Editing a minibinder against ribosomal protein bL25

The target is the large ribosomal subunit protein bL25 from Chlamydia abortus, possibly a single domain of it. Its sequence is: MELVVTSRETDKKSLLKKIRQTGGIPAVIYSGGKSLANIVVDAHVFSKFLSSLESGALSSTIFSLSYEGRTIKALVKDIQYHVTSYRVIHLDFEELIEDRDVKLKIPIRCINAVDCVGVKLGGSLRQVIRALRVVCKPKDIVPYLELDVRSLGLSQTRKLSDIQIPAGLRPITPLKEVAVTVSRR

The starting design is a minibinder of 71 residues: SRPLFELLERMYEDGIYSVDQVEEVIRRLVENADEEERERLREILERFRRSLGDDEEEVRRVIEEYLRILQ

The predicted pose of the binder on its target:
């Protein structure tokens, strides 16, 4: 996802309010755990992108930030919402550094759900855990992980250990946790 | 609190959030929840806790504190 961003002064409350009033989202780019830049993201562009995303896909989306003639590859590290309108009011980005580990959540997509044995028997598929927390290099980031639920019967579960995890990803959520179940309904 | 429940669920489902905002939303939900809402909140927090990585101690501590309060 490509975003053109502009620099801003540091965090004065009146400035942040003005930025939001003029269609911006105050944001910070972090690199190596330190603040690299204070920026503004176009709120309309970002909101439109969010509305196009599948649920949970934001955490694994690589952004290309066009900043002062440079391109910075980043993940969204932190987000704050307005509690009633759900408008994004602040963003933190983490710069992706090629040879450095990054930690992120990768969404889990159940596949073959239409063929799920338990669902065909009248059960309801319930996804308990929506994403897997991993450590990897930027080049190994994938947009989602697949979990096949075709053979999942009534009152059966799939655990995080049942996910086929690509090489280069190291899970840091305990794999014994239940990810998906089929319950009677 | 329906907006606050929806926001908390979004934070959980997206896996991206400000820990300070998670804590504030939970606090407001606990303060105003009836018994049905307290049970719903407990269920969301249990799922949230189980999804955390070993490196997410700050938010784990917040969630565990409020799970204890909700008992």
């Amino acid at each position: 996802m490509e975003l053109v961003v502009t620099s801003r002064e540091t965090d004065k409350k009146s400035l942040l309010k003005k930025i939001r009033q003029t269609g911006g989202i105050p944001a910070v780019i972090y690199s190596g755990g330190k603040s690299l830049a204070n920026i503004v993201v176009d709120a309309h562009v970002f909101s439109k992108f969010l509305s196009s995303l599948e649920s949970g896909a934001l955490s694994s989306t690589i952004f290309s930030l066009s900043y002062e003639g440079r391109t910075i590859k980043a993940l969204v590290k932190d987000i704050q919402y307005h509690v009633t309108s759900y408008r994004v009011i602040h963003l933190d980005f983490e710069e992706l550094i090629e040879d450095r580990d990054v930690k992120l959540k990768i969404p889990i997509r159940c596949i073959n759900a239409v063929d799920c044995v338990g669902v065909k028997l009248g059960g309801s598929l319930r996804q308990v855990i929506r994403a897997l927390r991993v450590v990897c290099k930027p080049k190994d980031i994938v947009p989602y992980l697949e979990l096949d639920v075709r053979s999942l019967g009534l009152s059966q579960t799939r655990k995080l250990s049942d996910i086929q995890i690509p090489a280069g990803l190291r899970p840091i959520t305990p794999l014994k946790e239940v990810a998906v179940t089929v319950s009677r309904r | 609190s329906r907006p606050l429940f929806e926001l908390l669920e979004r934070m959980y489902e997206d896996g991206i959030y400000s820990v300070d905002q998670v804590e504030e939303v939970i606090r407001r939900l606990v303060e105003n929840a009836d018994e049905e809402e307290r049970e719903r909140l407990r269920e969301i927090l249990e799922r949230f806790r189980r999804s955390l990585g070993d490196d997410e101690e700050e938010v784990r501590r917040v969630i565990e504190e409020y799970l204890r309060i909700l008992q």

All structures and outcomes described here are computed predictions, and none has been checked by experiment.

The binder's first helix lies against target Y81, V83 and Y86. In the following loop, binder I16 rests among target L58, S59, V76, D78 and I79, while binder S18 pairs its backbone with that of target I79 on a strand. Binder Q21, in the second helix, meets the same strand. The third helix passes target V128, and the loop after it sets binder D55 and E56 against the positive charges of target K103, K105 and R133. Every edit below is to the binder, and each design is built on the best design so far and compared with it.

What happens with S51->N and L52->Y? Binder S51, in the third helix, hydrogen-bonds through its backbone to target T173, and binder L52, in the next loop, only grazes target K105, T173 and P174.

Prediction: The design is inferior by the score, and the starting design stays. Binder N51 hydrogen-bonds to the backbone of target V128 and R130, and binder Y52 leans on target K105. Binder Y12 loses its bond to target V128, so the larger side chains may disturb the fit, though neither edit is tested alone.

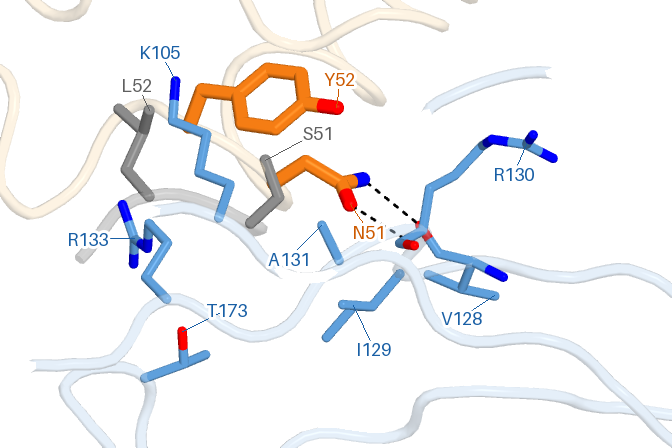
S51->N and L52->Y near target K105, V128, R130 and T173, with old side chains gray, new ones orange and target residues blue. Each close-up shows one of several predicted models, with close polar atoms joined by dashes; the text goes by what most predictions agree on, which may be fewer bonds.

How do L4->M and R10->L fare in the first helix? Binder L4 touches target V83, and binder R10 lies against target Y81 and Y86.

Prediction: The pair is predicted to weaken binding and is dropped. Binder M4 hardly reaches target V83, and binder L10 keeps only target Y81. Thinner packing along this helix is a plausible cause.

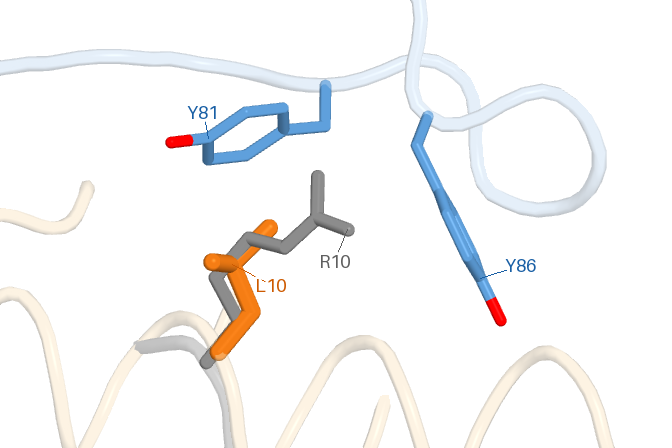
R10->L beside target Y81 and Y86.

What does I16->V do? This loop isoleucine sits among target L58, S59, V76, D78 and I79.

Prediction: Predicted binding is stronger, and V16 is carried forward. The valine trades contact with target I79 for K77, and nearby binder D14 gains hydrogen bonds to target S59 and Y81. A slightly smaller branched side chain probably lets the loop settle more comfortably.

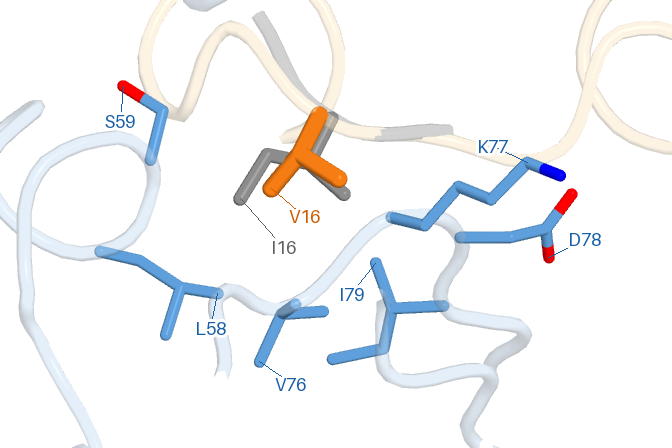
I16->V among target L58, S59, V76, K77, D78 and I79.

What follows from E13->M with D55->E? Binder E13, in the first helix, hydrogen-bonds to target S55 and touches target R130. Binder D55 rests on target K103 and I172 and forms a salt bridge with target R133.

Prediction: The calculation disfavors this design, so neither edit is kept. Binder M13 still touches target R130 but lacks the bond to target S55, and binder E55 retains only the salt bridge. Binder D14 also loses its bonds to target S59 and Y81, suggesting a cost in polar contacts.

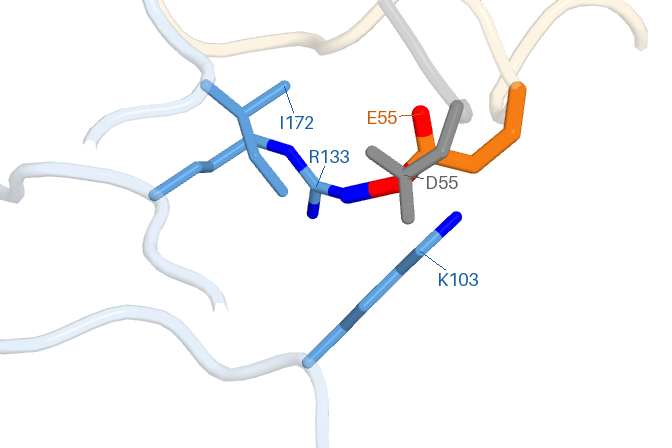
D55->E near target K103, R133 and I172.

What if D55->E comes with Q21->N? Binder Q21 lies against target Q80 and Y81 and hydrogen-bonds to the latter's backbone, while binder D55 again meets target K103, R133 and I172.

Prediction: The pair is predicted to be tolerated, with little change, and is not adopted. Binder N21 makes the same contacts with a shorter amide, and binder E55 holds only target R133. The first helix gains contact with target L50 but loses bonds to target Y86, changes that may offset each other.

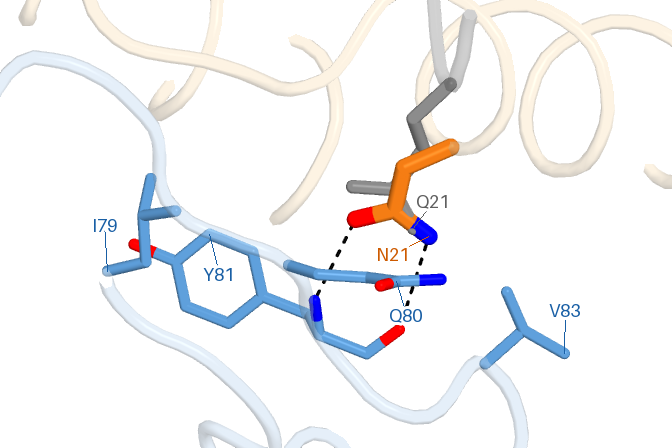
Q21->N beside target I79, Q80, Y81 and V83.

How does the design respond to E6->Y and R47->D? Binder E6, in the first helix, hydrogen-bonds to target Y86. Binder R47, in the third, touches target V128 close to the like charge of target R126.

Prediction: Predicted binding is about the same, and the best design so far stands. Binder Y6 rests on target Y86, and binder D47 forms a salt bridge with target R126. The charge pairing looks attractive, but the lost hydrogen bond and packing may cancel it.

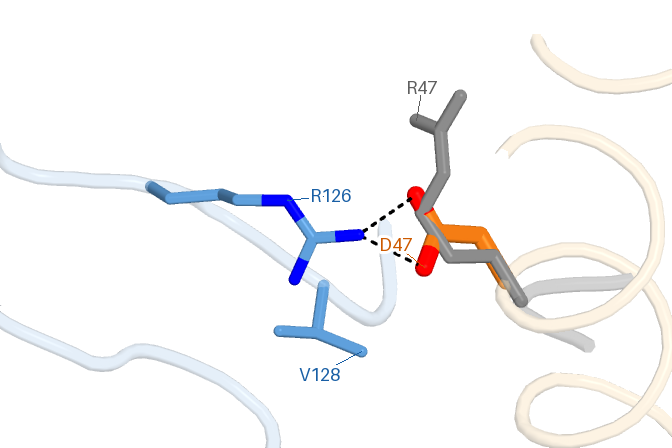
R47->D near target R126 and V128.

What comes of D14->W and R50->T? Binder D14, ending the first helix, hydrogen-bonds to target S59 and Y81, and binder R50, in the third helix, touches target I129 and E177.

Prediction: Together they are predicted to be damaging, and both are discarded. Binder W14 reaches target L50, L53 and L58, while binder T50 makes only faint contact. Binder V16 loses target L58 and K77, and binder S18 its bond to target Q80, so the tryptophan may gain its hydrophobic contacts at the loop's expense.

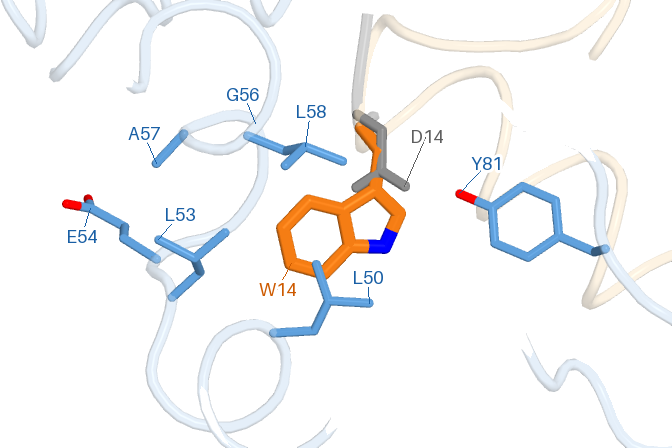
D14->W near target L50, L53, L58 and Y81.

What is the effect of S18->N with Q21->N? Binder S18 pairs with the backbone of target I79 and hydrogen-bonds to target Q80, and binder Q21 meets target Q80 and Y81.

Prediction: This design is superior by the score, and both edits join V16. Binder N18 keeps the backbone pairing and adds a hydrogen bond to target D78, while binder N21 preserves the bond to the backbone of target Y81. The first helix exchanges some contacts with target V83 and Y86 for others with L50 and L58. Short amides may suit this strand, but the credit cannot be divided here.

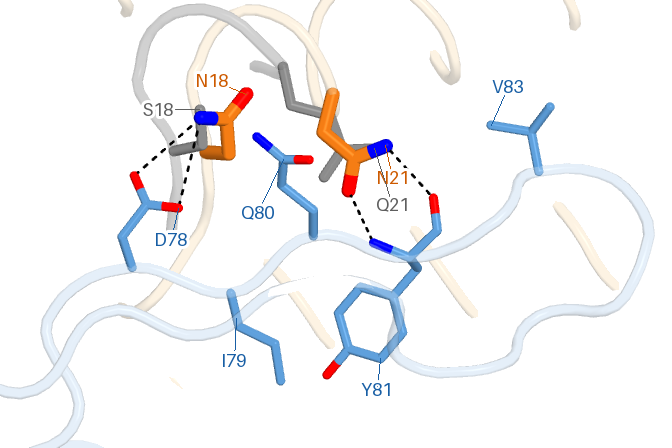
S18->N and Q21->N along target D78, I79, Q80, Y81 and V83.

What does G53->E change? This glycine, in the loop after the third helix, only brushes target R133.

Prediction: The design is about level by the score, and G53 stays. Binder E53 forms salt bridges with target K103 and R133. These may add little because binder D55 and E56 already serve that positive patch.

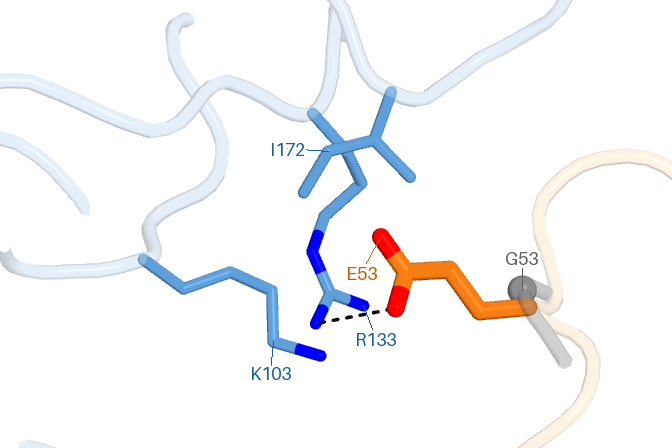
G53->E near target K103, R133 and I172.

How do R50->I and S51->N fare in the third helix? Binder R50 now rests on target V128, and binder S51 scarcely reaches target R133.

Prediction: The calculation slightly favors the pair, and both are carried forward. Binder I50 stays on target V128, and binder N51 hydrogen-bonds to the backbone of target V128 and R130. A hydrophobic partner for the valine and an amide for the backbone could explain the small gain. N51 makes the same bonds in the disfavored design with Y52, so they do not guarantee an improvement.

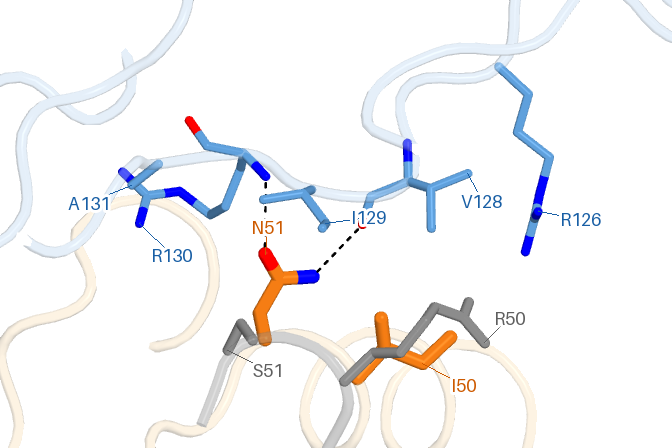
R50->I and S51->N beside target V128, I129 and R130.

What about P3->K with D55->E? Binder P3, early in the first helix, touches target Y86, and binder D55 now forms salt bridges with target K103 and R133.

Prediction: Predicted binding is essentially unchanged, and neither edit is retained. Binder K3 still touches target Y86, whereas binder E55 has no lasting contact. Those salt bridges may therefore be dispensable, or other contacts may compensate.

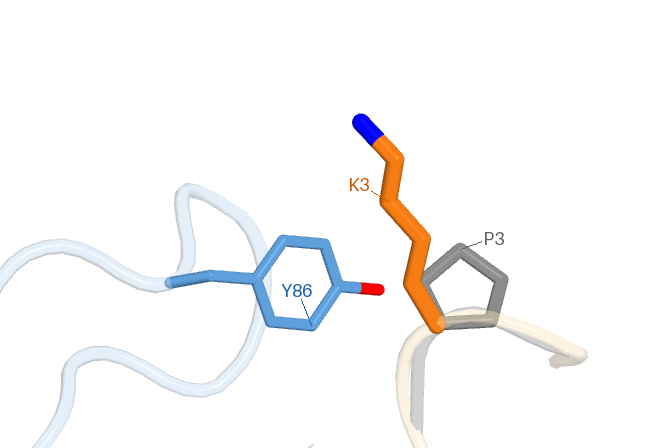
P3->K beside target Y86.

What results from M11->I and E13->W in the first helix? Binder M11 grazes target Y81, and binder E13 hydrogen-bonds to target S55 and, through its backbone, to target R130.

Prediction: Predicted binding is weaker, and the pair is set aside. Binder I11 meets target Y81, and binder W13 lies against target S55 and R130. The bond to target S55 disappears, however, and binder V16 loses target L58 and I79. Added bulk may be unseating the loop.

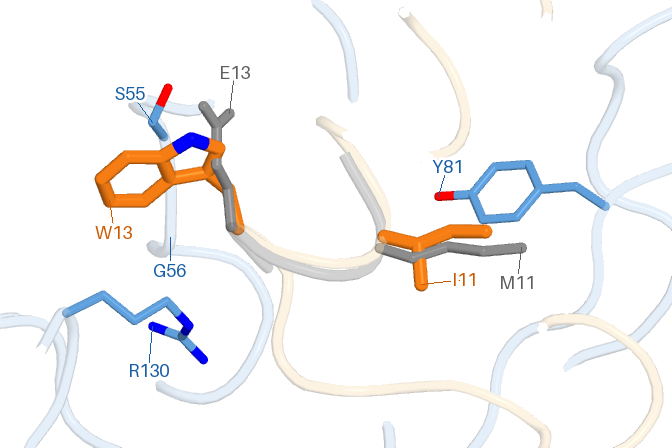
M11->I and E13->W near target S55, G56, Y81 and R130.

Where do E13->R and N21->Q lead? Binder E13 bonds to target S55 and R130, while binder N21 touches target Q80 and bonds to the backbone of target Y81.

Prediction: The design is inferior by the score, so E13 and N21 remain. Binder R13 still bonds to target S55, and binder Q21 keeps the backbone bond, but binder E24 and R28 lose contact with target V83. A positive charge beside target R130 could be responsible, as could a longer amide shifting the second helix.

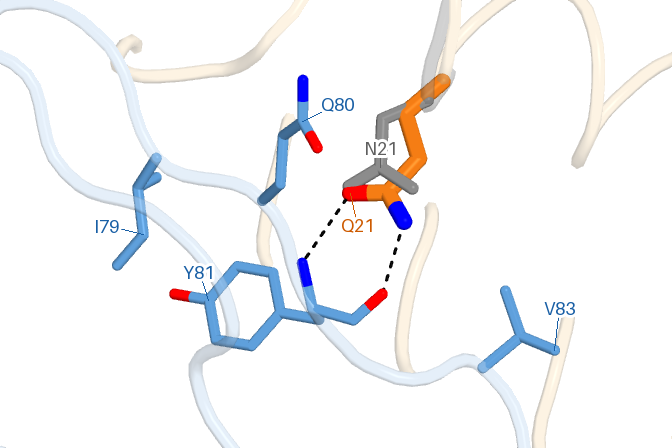
N21->Q beside target I79, Q80, Y81 and V83.

What happens with V16->Y and N18->A in the loop? Binder V16 nestles among target L58, S59 and V76 through I79. Binder N18 hydrogen-bonds to target D78 and Q80 and pairs with the backbone of target I79.

Prediction: The edits are predicted to weaken binding greatly and are rejected. Binder Y16 touches only target S59, V76 and K77, and binder A18 keeps the backbone pairing without the side-chain bonds. The tyrosine is probably too large for the site, although the alanine may contribute.

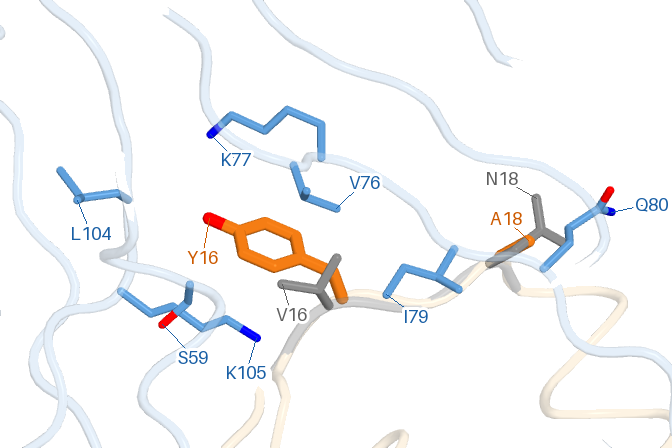
V16->Y and N18->A near target S59, V76, K77, I79 and Q80.

What does N18->S do alone? The binder's asparagine contacts target D78, I79 and Q80.

Prediction: The edit is predicted to be tolerated, without a clear gain, and N18 stays. Binder S18 keeps the backbone pairing with target I79 and touches target Q80. The lost side-chain bonds appear to matter little, which points toward Y16 as the main problem in the previous design.

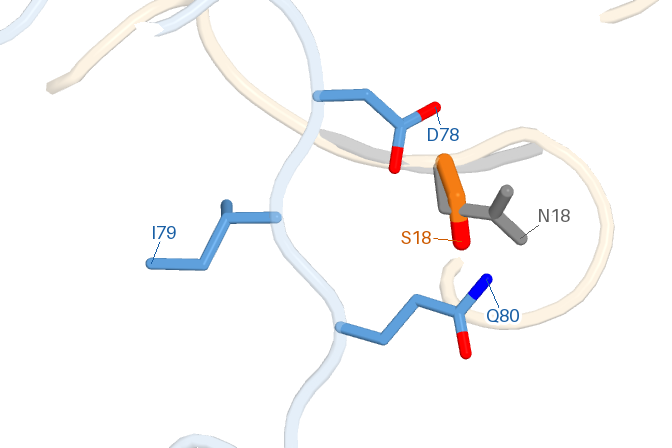
N18->S beside target D78, I79 and Q80.

The best design overall carries I16->V, S18->N, Q21->N, R50->I and S51->N. It is far superior to the start by the score, and its interface is modelled with confidence. Its sequence is: SRPLFELLERMYEDGVYNVDNVEEVIRRLVENADEEERERLREILERFRINLGDDEEEVRRVIEEYLRILQ

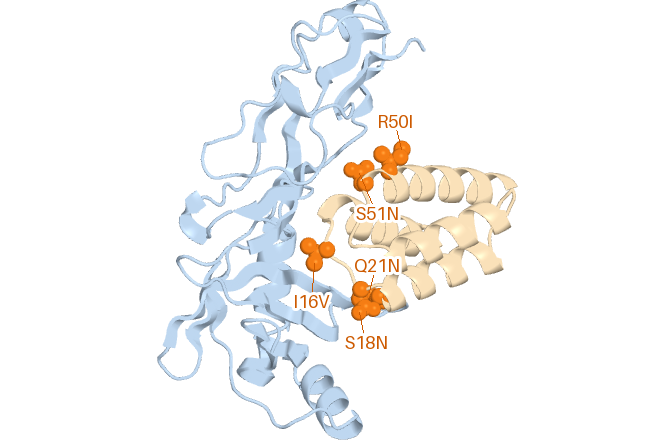
The final complex, with the target pale blue, the binder pale orange and side chains that differ from the start as orange spheres.

The predictions favor a binder whose loop fits closely along the target strand from V76 to Y81. Binder position 16 is best served by a small, branched hydrophobic residue, and valine there is the only gain traced to a single edit. Position 18 pairs its backbone with target I79 and accepts asparagine or serine, while position 21 offers an amide, probably best a short one, to the backbone of target Y81. In the third helix, isoleucine at 50 together with asparagine at 51 is slightly favored against target V128 and R130.

The predictions also favor keeping binder R10, E13 and D14, although each is replaced only alongside another edit. Acidic binder residues at 55 and 56 complement target K103, K105 and R133, but extra salt bridges bring no clear computed gain. Designs with large aromatic residues at binder positions 13, 14 or 16 are all disfavored, and each loses contacts at position 16, so bulk in and beside that loop appears to be the main thing to avoid.